Mutations in a minibinder against molybdopterin converting factor subunit 1

The target was molybdopterin converting factor subunit 1 from Alteromonas.

Target sequence: MQVSVQFFAQLREQLGCQRVRIEVTDPASMKDVKDALARHFPDQADVFDSPLLMACNQQLVDGSHQVNASDELALFPPVTGG

Starting binder sequence: PSHLSEGTRDALDLLALIFFKRQRRKGRPITDAALVAFLDELGMLGPEADEVIAHSKAALKRIKAQQ

In silico complex, binder last:
Amino acid sequence: MQVSVQFFAQLREQLGCQRVRIEVTDPASMKDVKDALARHFPDQADVFDSPLLMACNQQLVDGSHQVNASDELALFPPVTGG
Amino acid sequence: PSHLSEGTRDALDLLALIFFKRQRRKGRPITDAALVAFLDELGMLGPEADEVIAHSKAALKRIKAQQ
Repeated sequence: MQVSVQFFAQLREQLGCQRVRIEVTDPASMKDVKDALARHFPDQADVFDSPLLMACNQQLVDGSHQVNASDELALFPPVTGG
Repeated sequence: PSHLSEGTRDALDLLALIFFKRQRRKGRPITDAALVAFLDELGMLGPEADEVIAHSKAALKRIKAQQ
């Protein structure tokens, strides 16, 4: 399945884009989405190992959260440097 | 002129909406003080805290007005 992920704050600048659509194997967790993002951005894979805030459909979630193809996913670092 | 990037302002807009929906869902007060505490807990205040707070308060006001 494909999922759409938006990037905010410093993460946009680090990755050079605001949004990406990526393929993940259904069923997928937010951790699986982060792993797929690290493969999609191999030159910036370390960004996805750092602490990030994650949201699904305007609700903060952790890595265990199960995602659906229609979900609105967002990632952003804490402002204080995470 | 603001020292907040567009990406940071967009993140704060999203966080204000997340805060609003959470408070409504849990029956908790939707106040500026509670919003600031939420942002502080998430590490979003940083060295530009005054601008972060001002932007987030304005975003929450807009969200409340859209009910």

Every structure described here, and every gain, loss or tie in binding, was computed rather than measured.

1. Predicted binding, given G7S, stayed about level with the starting design, the first baseline. Gly7, in binder helix 1, made a main-chain hydrogen bond with target Ala9. Serine kept it, added hydrogen bonds to the Ala9 backbone and to target Arg12, and rested against both residues. The extra contacts brought no clear benefit, and the mutation was set aside.

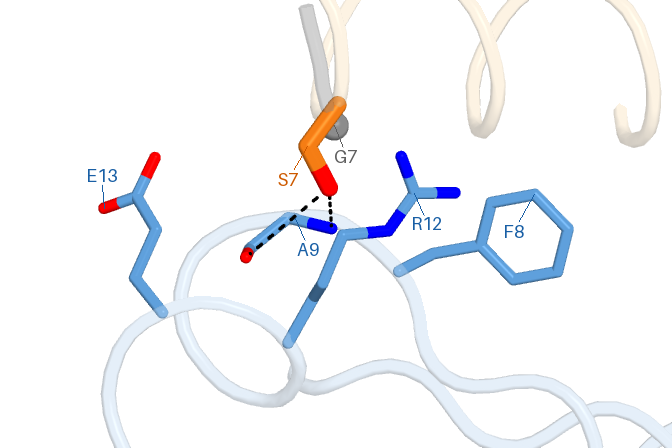
G7S beside target Phe8, Ala9, Arg12 and Glu13, with the old side chain in gray, the new one in orange and the target's residues in blue. Here and below, any dashes link polar atoms that lie close in one sampled model; the text goes by what most predictions agree on, which may be fewer bonds.

2. After S5Q, the computed affinity was essentially the same. Ser5 lay in the binder loop ahead of helix 1 and only grazed target Glu13. Glutamine has a longer reach, but here it made no firmer contact, and the baseline stood.

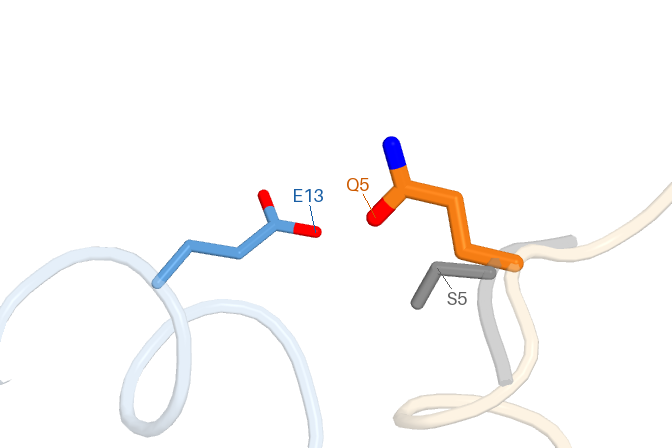
S5Q near target Glu13.

3. D10Y: modelled binding deteriorated sharply versus the baseline. Asp10, in binder helix 1, lay against target Phe8 and formed a salt bridge with target Arg12. The variant could not be placed reliably on the target, so its contacts were unknown. Tyrosine removed the charge and added a bulky ring, either of which could have disturbed this site.

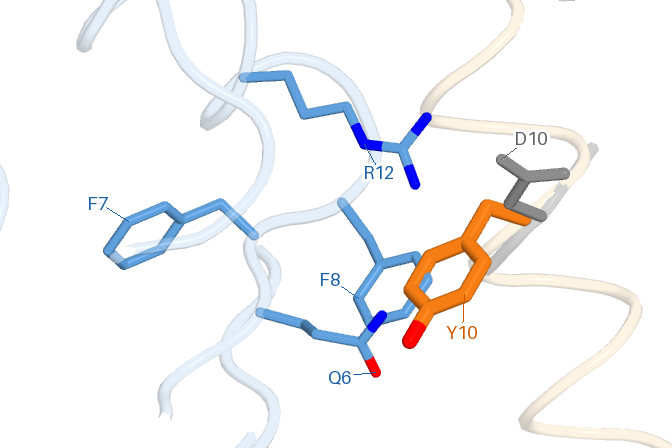
D10Y laid onto the baseline's pose, with target Gln6, Phe7, Phe8 and Arg12.

4. With D10Q, predicted binding dropped, though less steeply than with tyrosine. Again no dependable binding geometry emerged. Glutamine is polar but neutral, and longer than aspartate, so the result suggested that hydrogen-bonding ability alone could not replace the short acid facing target Arg12.

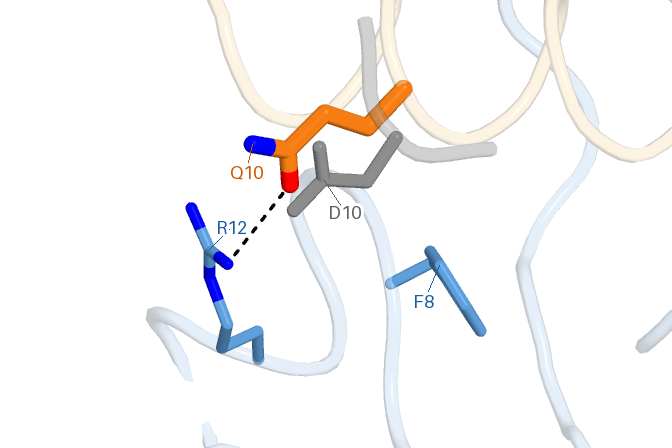
D10Q with target Phe8 and Arg12.

5. After G7F, the expected affinity was far lower, and the binder's position on the target became uncertain. The backbone of binder Gly7 had come close enough to hydrogen-bond with target Ala9. That approach had accommodated serine but probably left too little room for a phenyl ring.

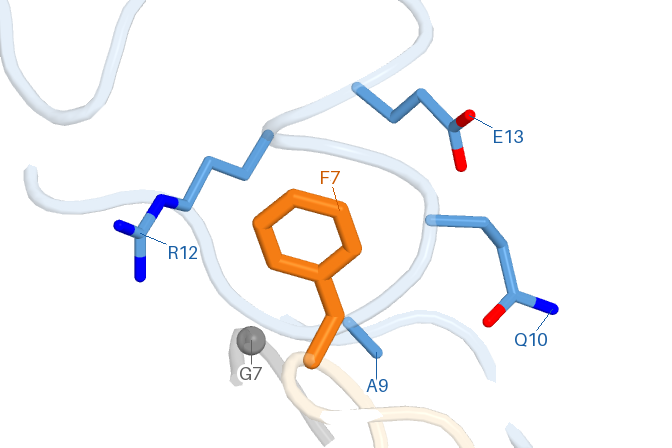
G7F with target Ala9, Gln10, Arg12 and Glu13.

6. A11L/L42F/M44K: computed binding fell far below the baseline. Binder Ala11 in helix 1 had touched target Phe8, Leu42 in helix 2 had met target Leu53 and Leu60, and Met44 in the following loop had covered target Pro78 and Val79. The variant gave no trustworthy complex. Crowding by the larger side chains and a charge on a nonpolar patch were both plausible causes, but no mutation could be singled out.

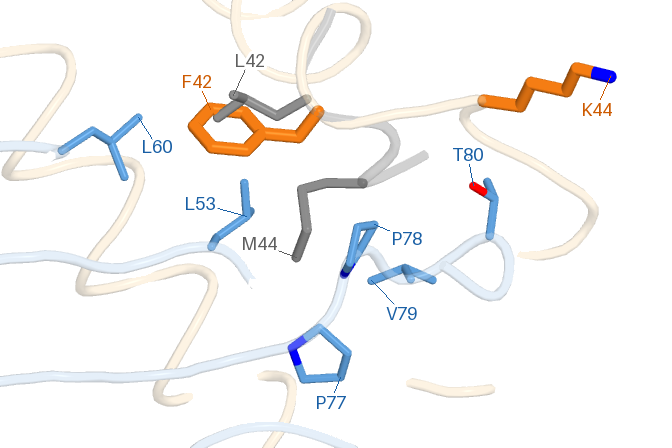
L42F/M44K, with the variant laid onto the baseline's pose, among target Leu53, Leu60, Pro77, Pro78, Val79 and Thr80.

7. Predicted binding, given S5Q/G7S, rose greatly. Binder Gln5 now settled against target Glu13, which Ser5 had only brushed. Binder Ser7 kept the main-chain bond to target Ala9, added a hydrogen bond to that residue's backbone, and leaned on target Ala9 and Arg12. It also hydrogen-bonded to Glu13, whereas with G7S alone that partner had been Arg12. Neither mutation had helped separately, so the two apparently cooperated in engaging Glu13. This variant became the baseline.

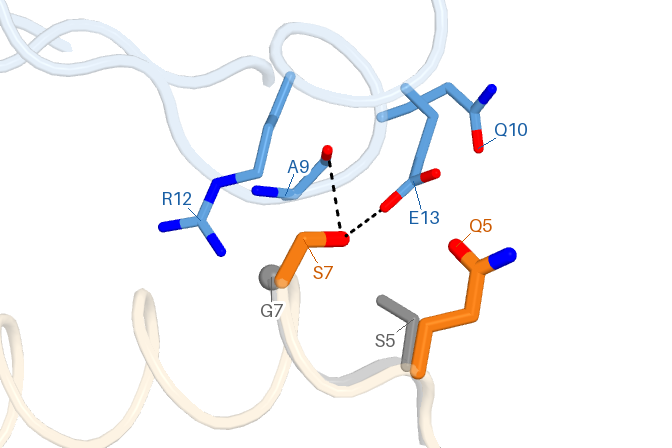
S5Q/G7S with target Ala9, Gln10, Arg12 and Glu13.

8. After K26E, the modelled affinity was about the same. Neither lysine nor glutamate at this position in binder helix 1 made lasting contact with the target, which may be why a full charge reversal mattered so little. Lys26 was retained.

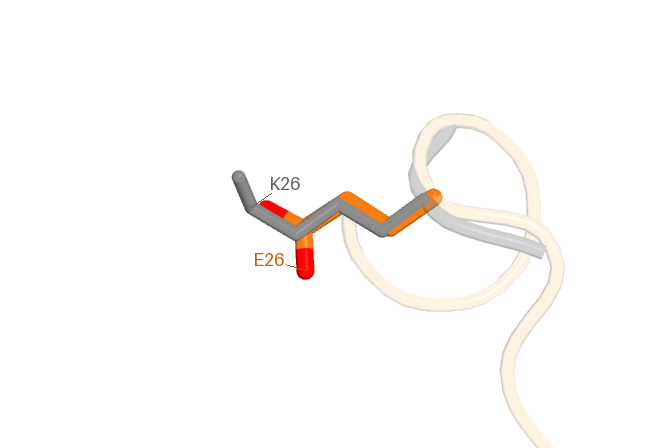
K26E, with no target residue close enough to be drawn.

9. R28E: predicted binding improved over the baseline. This binder loop position had no stable contact with the target as either arginine or glutamate. Elsewhere, binder Lys21 came to lie against target Gln58. The changed charge may have shifted nearby helix 1 or its side chains, but no direct contact explained the gain. R28E was carried forward.

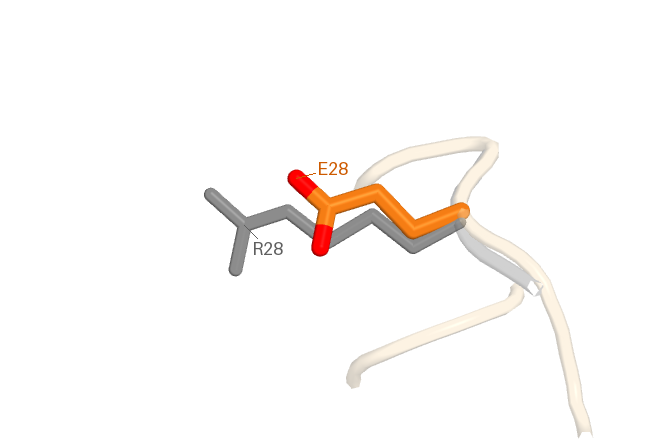
R28E, with no target residue within drawing range.

10. With K57I, computed binding dropped. Position 57, in binder helix 3, did not engage the target before or after, so the contacts offered no explanation. Isoleucine is β-branched and hydrophobic, and may have suited that part of the helix less well. The baseline kept Lys57.

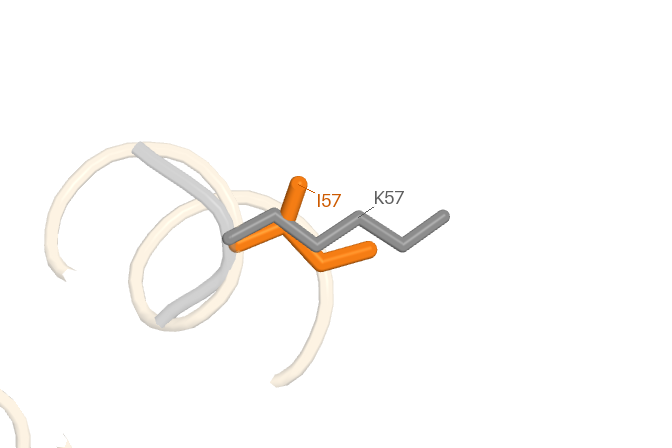
K57I, with no target residue near enough to show.

11. After L14D, the predicted affinity was much lower. Leu14, a turn along binder helix 1 from Asp10, had rested on the ring of target Phe8, and the variant could not be positioned with any confidence. Aspartate presumably gave up that hydrophobic contact and introduced a charge that would be costly to strip of water.

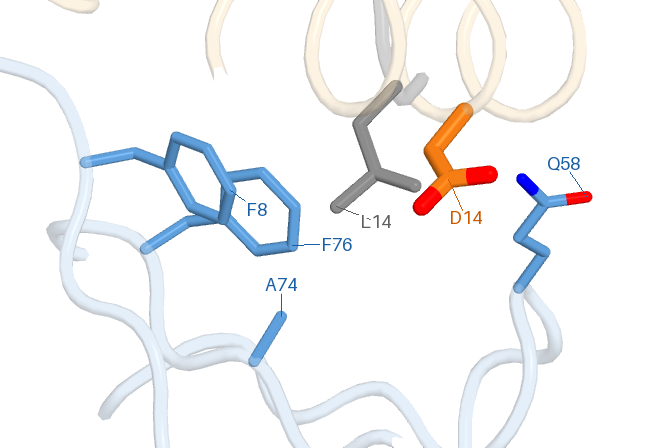
L14D with target Phe8, Gln58, Ala74 and Phe76.

12. D10E: modelled binding deteriorated severely versus the baseline. Like aspartate, the glutamate touched target Phe8 and formed a salt bridge with target Arg12, but binder Gln5 lost its packing against target Glu13. The extra methylene may have nudged the start of helix 1 out of place. Together with the tyrosine and glutamine results, this suggested that the short length of Asp10 mattered and that charge alone was not enough.

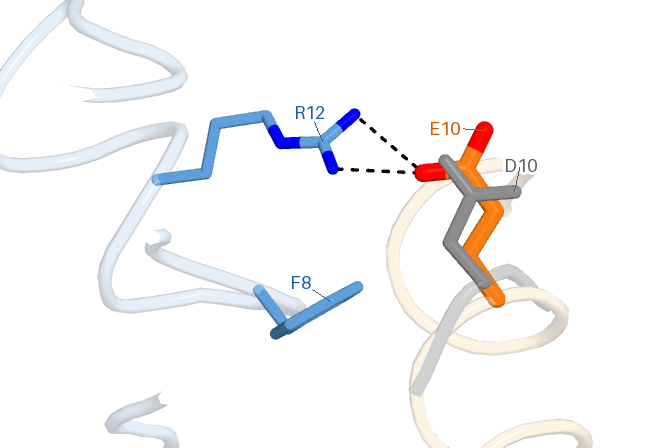
D10E with target Phe8 and Arg12.

13. Expected binding, given F38Y, stayed roughly level. Phe38 in binder helix 2 sat against target Leu60, while tyrosine only skimmed it. The looser contact carried no evident cost, perhaps because binder Ile18 and Leu42 also covered Leu60. Phe38 stayed in the baseline.

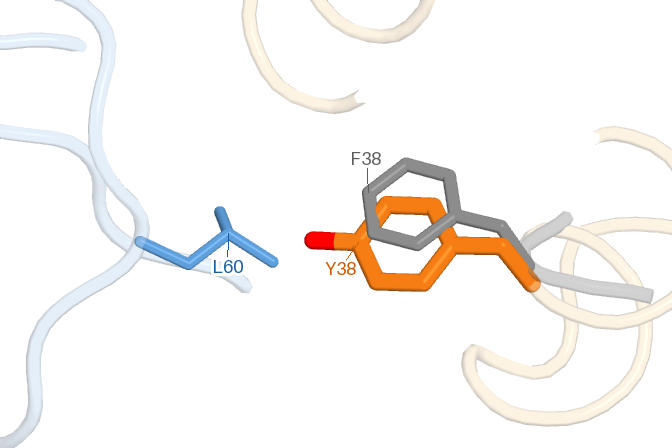
F38Y next to target Leu60.

14. After L42V, the computed affinity was far lower. Binder Leu42 had spanned target Leu53 and Leu60, whereas the shorter valine reached only Leu53. Binder Met44 also lost the contact it had by then made with Leu53. Being hydrophobic was seemingly insufficient here, and leucine's reach probably helped hold the patch together.

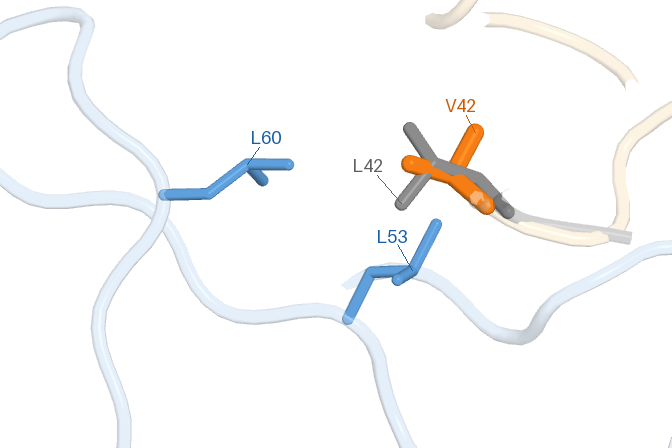
L42V with target Leu53 and Leu60.

15. S7Y/D10A: predicted binding fell steeply from the baseline. Binder Tyr7 lay against target Ala9 and Gln10 but made none of serine's hydrogen bonds, not even the main-chain one. Binder Ala10 still touched target Phe8 but could form no salt bridge with Arg12, and binder Gln5 came away from target Glu13. Dismantling this polar network likely caused the loss, though each mutation's share could not be separated.

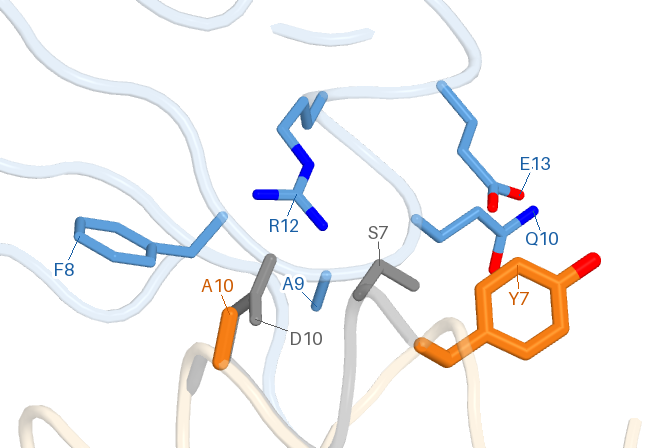
S7Y/D10A, with the old binder laid onto the new pose, among target Phe8, Ala9, Gln10, Arg12 and Glu13.

16. With A33D/L35F/E48Y, modelled binding rose. Positions 33 and 35 lay in binder helix 2 and position 48 in the loop after it, and none held a persistent contact with the target in either form. Binder Ala11 and Met44, however, both gained contact with target Phe76. A subtle repacking of the binder may have seated it better over that ring, but the gain could not be assigned to any one mutation. All three entered the baseline.

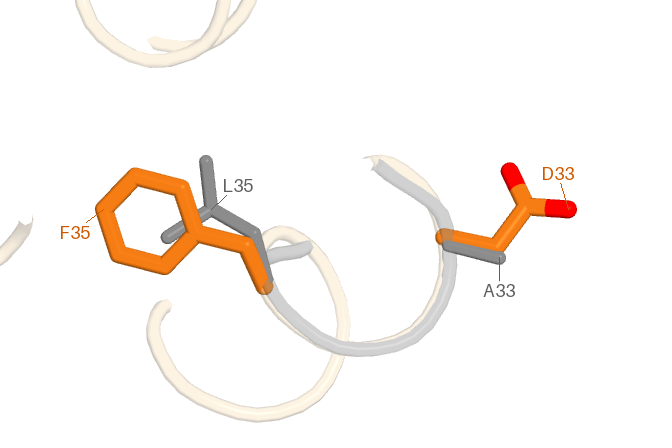
A33D/L35F, with no target residue close enough to be drawn.

17. After I18M/M44R/P47E, the predicted affinity was much lower, and no reliable arrangement of the complex was found. Ile18 in binder helix 1 had contacted target Gln58 and Leu60. In the binder loop, Met44 had nestled among target Leu53, Phe76, Pro78 and Val79, and Pro47 had just reached Val79. Arginine in that nonpolar site was a reasonable suspect, like lysine in variant 6, but both came with other mutations that could have been responsible.

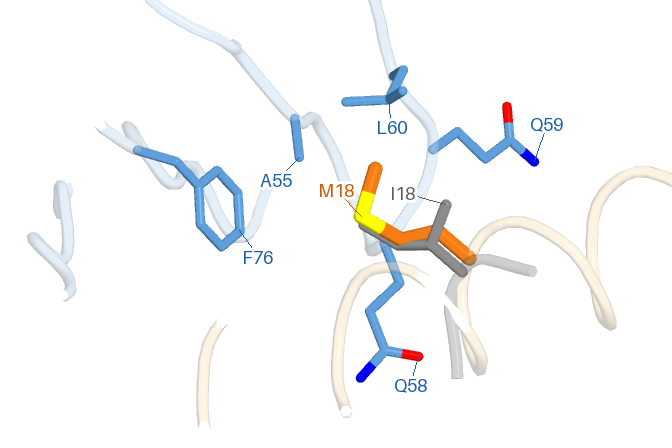
I18M with target Ala55, Gln58, Gln59, Leu60 and Phe76.

18. S7G: computed binding deteriorated greatly versus the baseline. Glycine kept only the main-chain bond to target Ala9, giving up serine's packing and its side-chain hydrogen bonds to Ala9 and Glu13. Binder Gln5 lost its hold on target Glu13, and binder Gly43 its hydrogen bonds to target Thr80. A new contact between binder Pro47 and target Gly81 did not compensate. The reversion supported the idea that Gln5 depended on Ser7.

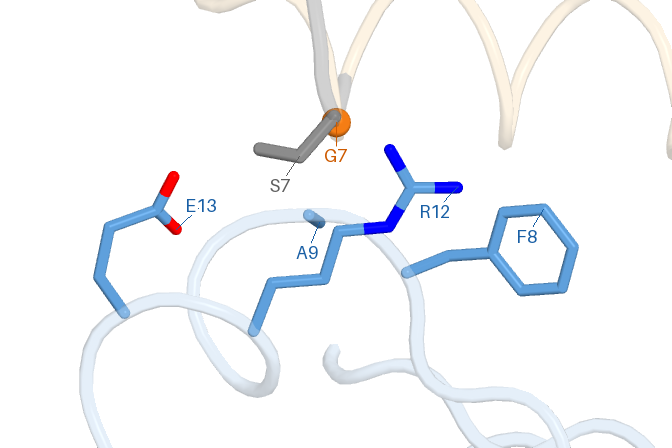
S7G with target Phe8, Ala9, Arg12 and Glu13.

19. Predicted binding, given S7G/K26R/T31S, dropped sharply. Binder position 7 was again left with its main-chain bond to target Ala9, and binder Gln5 again withdrew from target Glu13. Binder positions 26, in helix 1, and 31, in a loop, had no consistent target contact before or after. Since S7G alone had produced a large loss, it probably sufficed to explain this one.

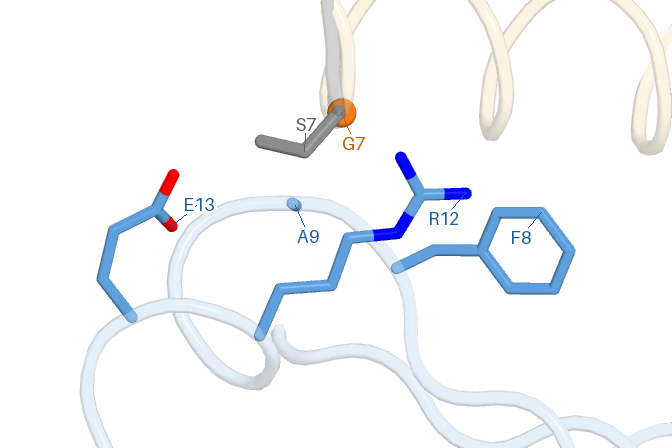
The S7G mutation of this variant, with target Phe8, Ala9, Arg12 and Glu13.

The best design was variant 16, which carried S5Q/G7S/R28E/A33D/L35F/E48Y relative to the start. It was predicted to bind far better than the starting design, and its interface was modelled with confidence.

Final binder sequence: PSHLQESTRDALDLLALIFFKRQRRKGEPITDDAFVAFLDELGMLGPYADEVIAHSKAALKRIKAQQ

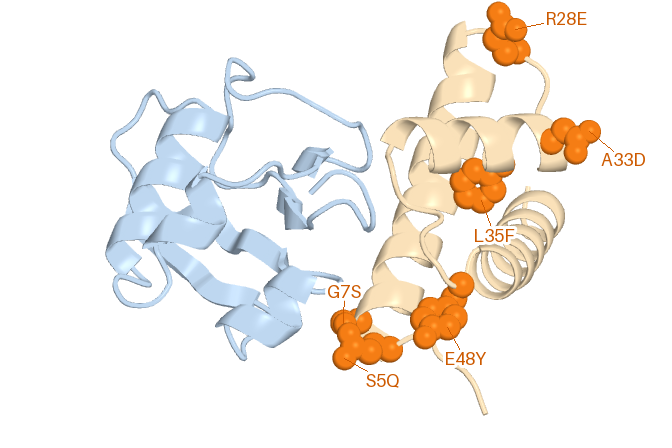
The whole final complex, with the target in pale blue, the binder in pale orange and the side chains that differ from the start as orange spheres.

Around target Ala9, Arg12 and Glu13, the predictions favored a closely fitted set of polar side chains. Binder position 7 did best as a small hydrogen-bonding serine, paired with a glutamine at position 5 that could reach Glu13. Position 10 did best as aspartate, forming a salt bridge with Arg12, and even glutamate was a poor substitute.

Over the adjoining surface they favored nonpolar side chains of matching size: binder Ala11, Leu14 and Leu15 over target Phe8 and Phe76, Leu42 across target Leu53 and Leu60, and Met44 among target Leu53, Phe76, Pro78 and Val79. Binder position 38 accepted either phenylalanine or tyrosine. Binder Leu17, Ile18 and Lys21 around target Gln58, Arg25 against target Gln59, and the Gly43 backbone bonded to target Val79 and Thr80 completed the modelled interface. None of these last five was mutated alone, nor were Ala11, Leu15 and Met44, so their preferences were less certain.

The predictions argued against aromatic residues at binder position 7 or glycine there alongside Gln5, against replacing Asp10, and against an acid at position 14 or a shorter side chain at 42. More tentatively, they disfavored a positive charge at 44. Mutations away from the interface moved predicted binding in both directions, so those positions were worth exploring while the polar network and the hydrophobic contacts were kept intact.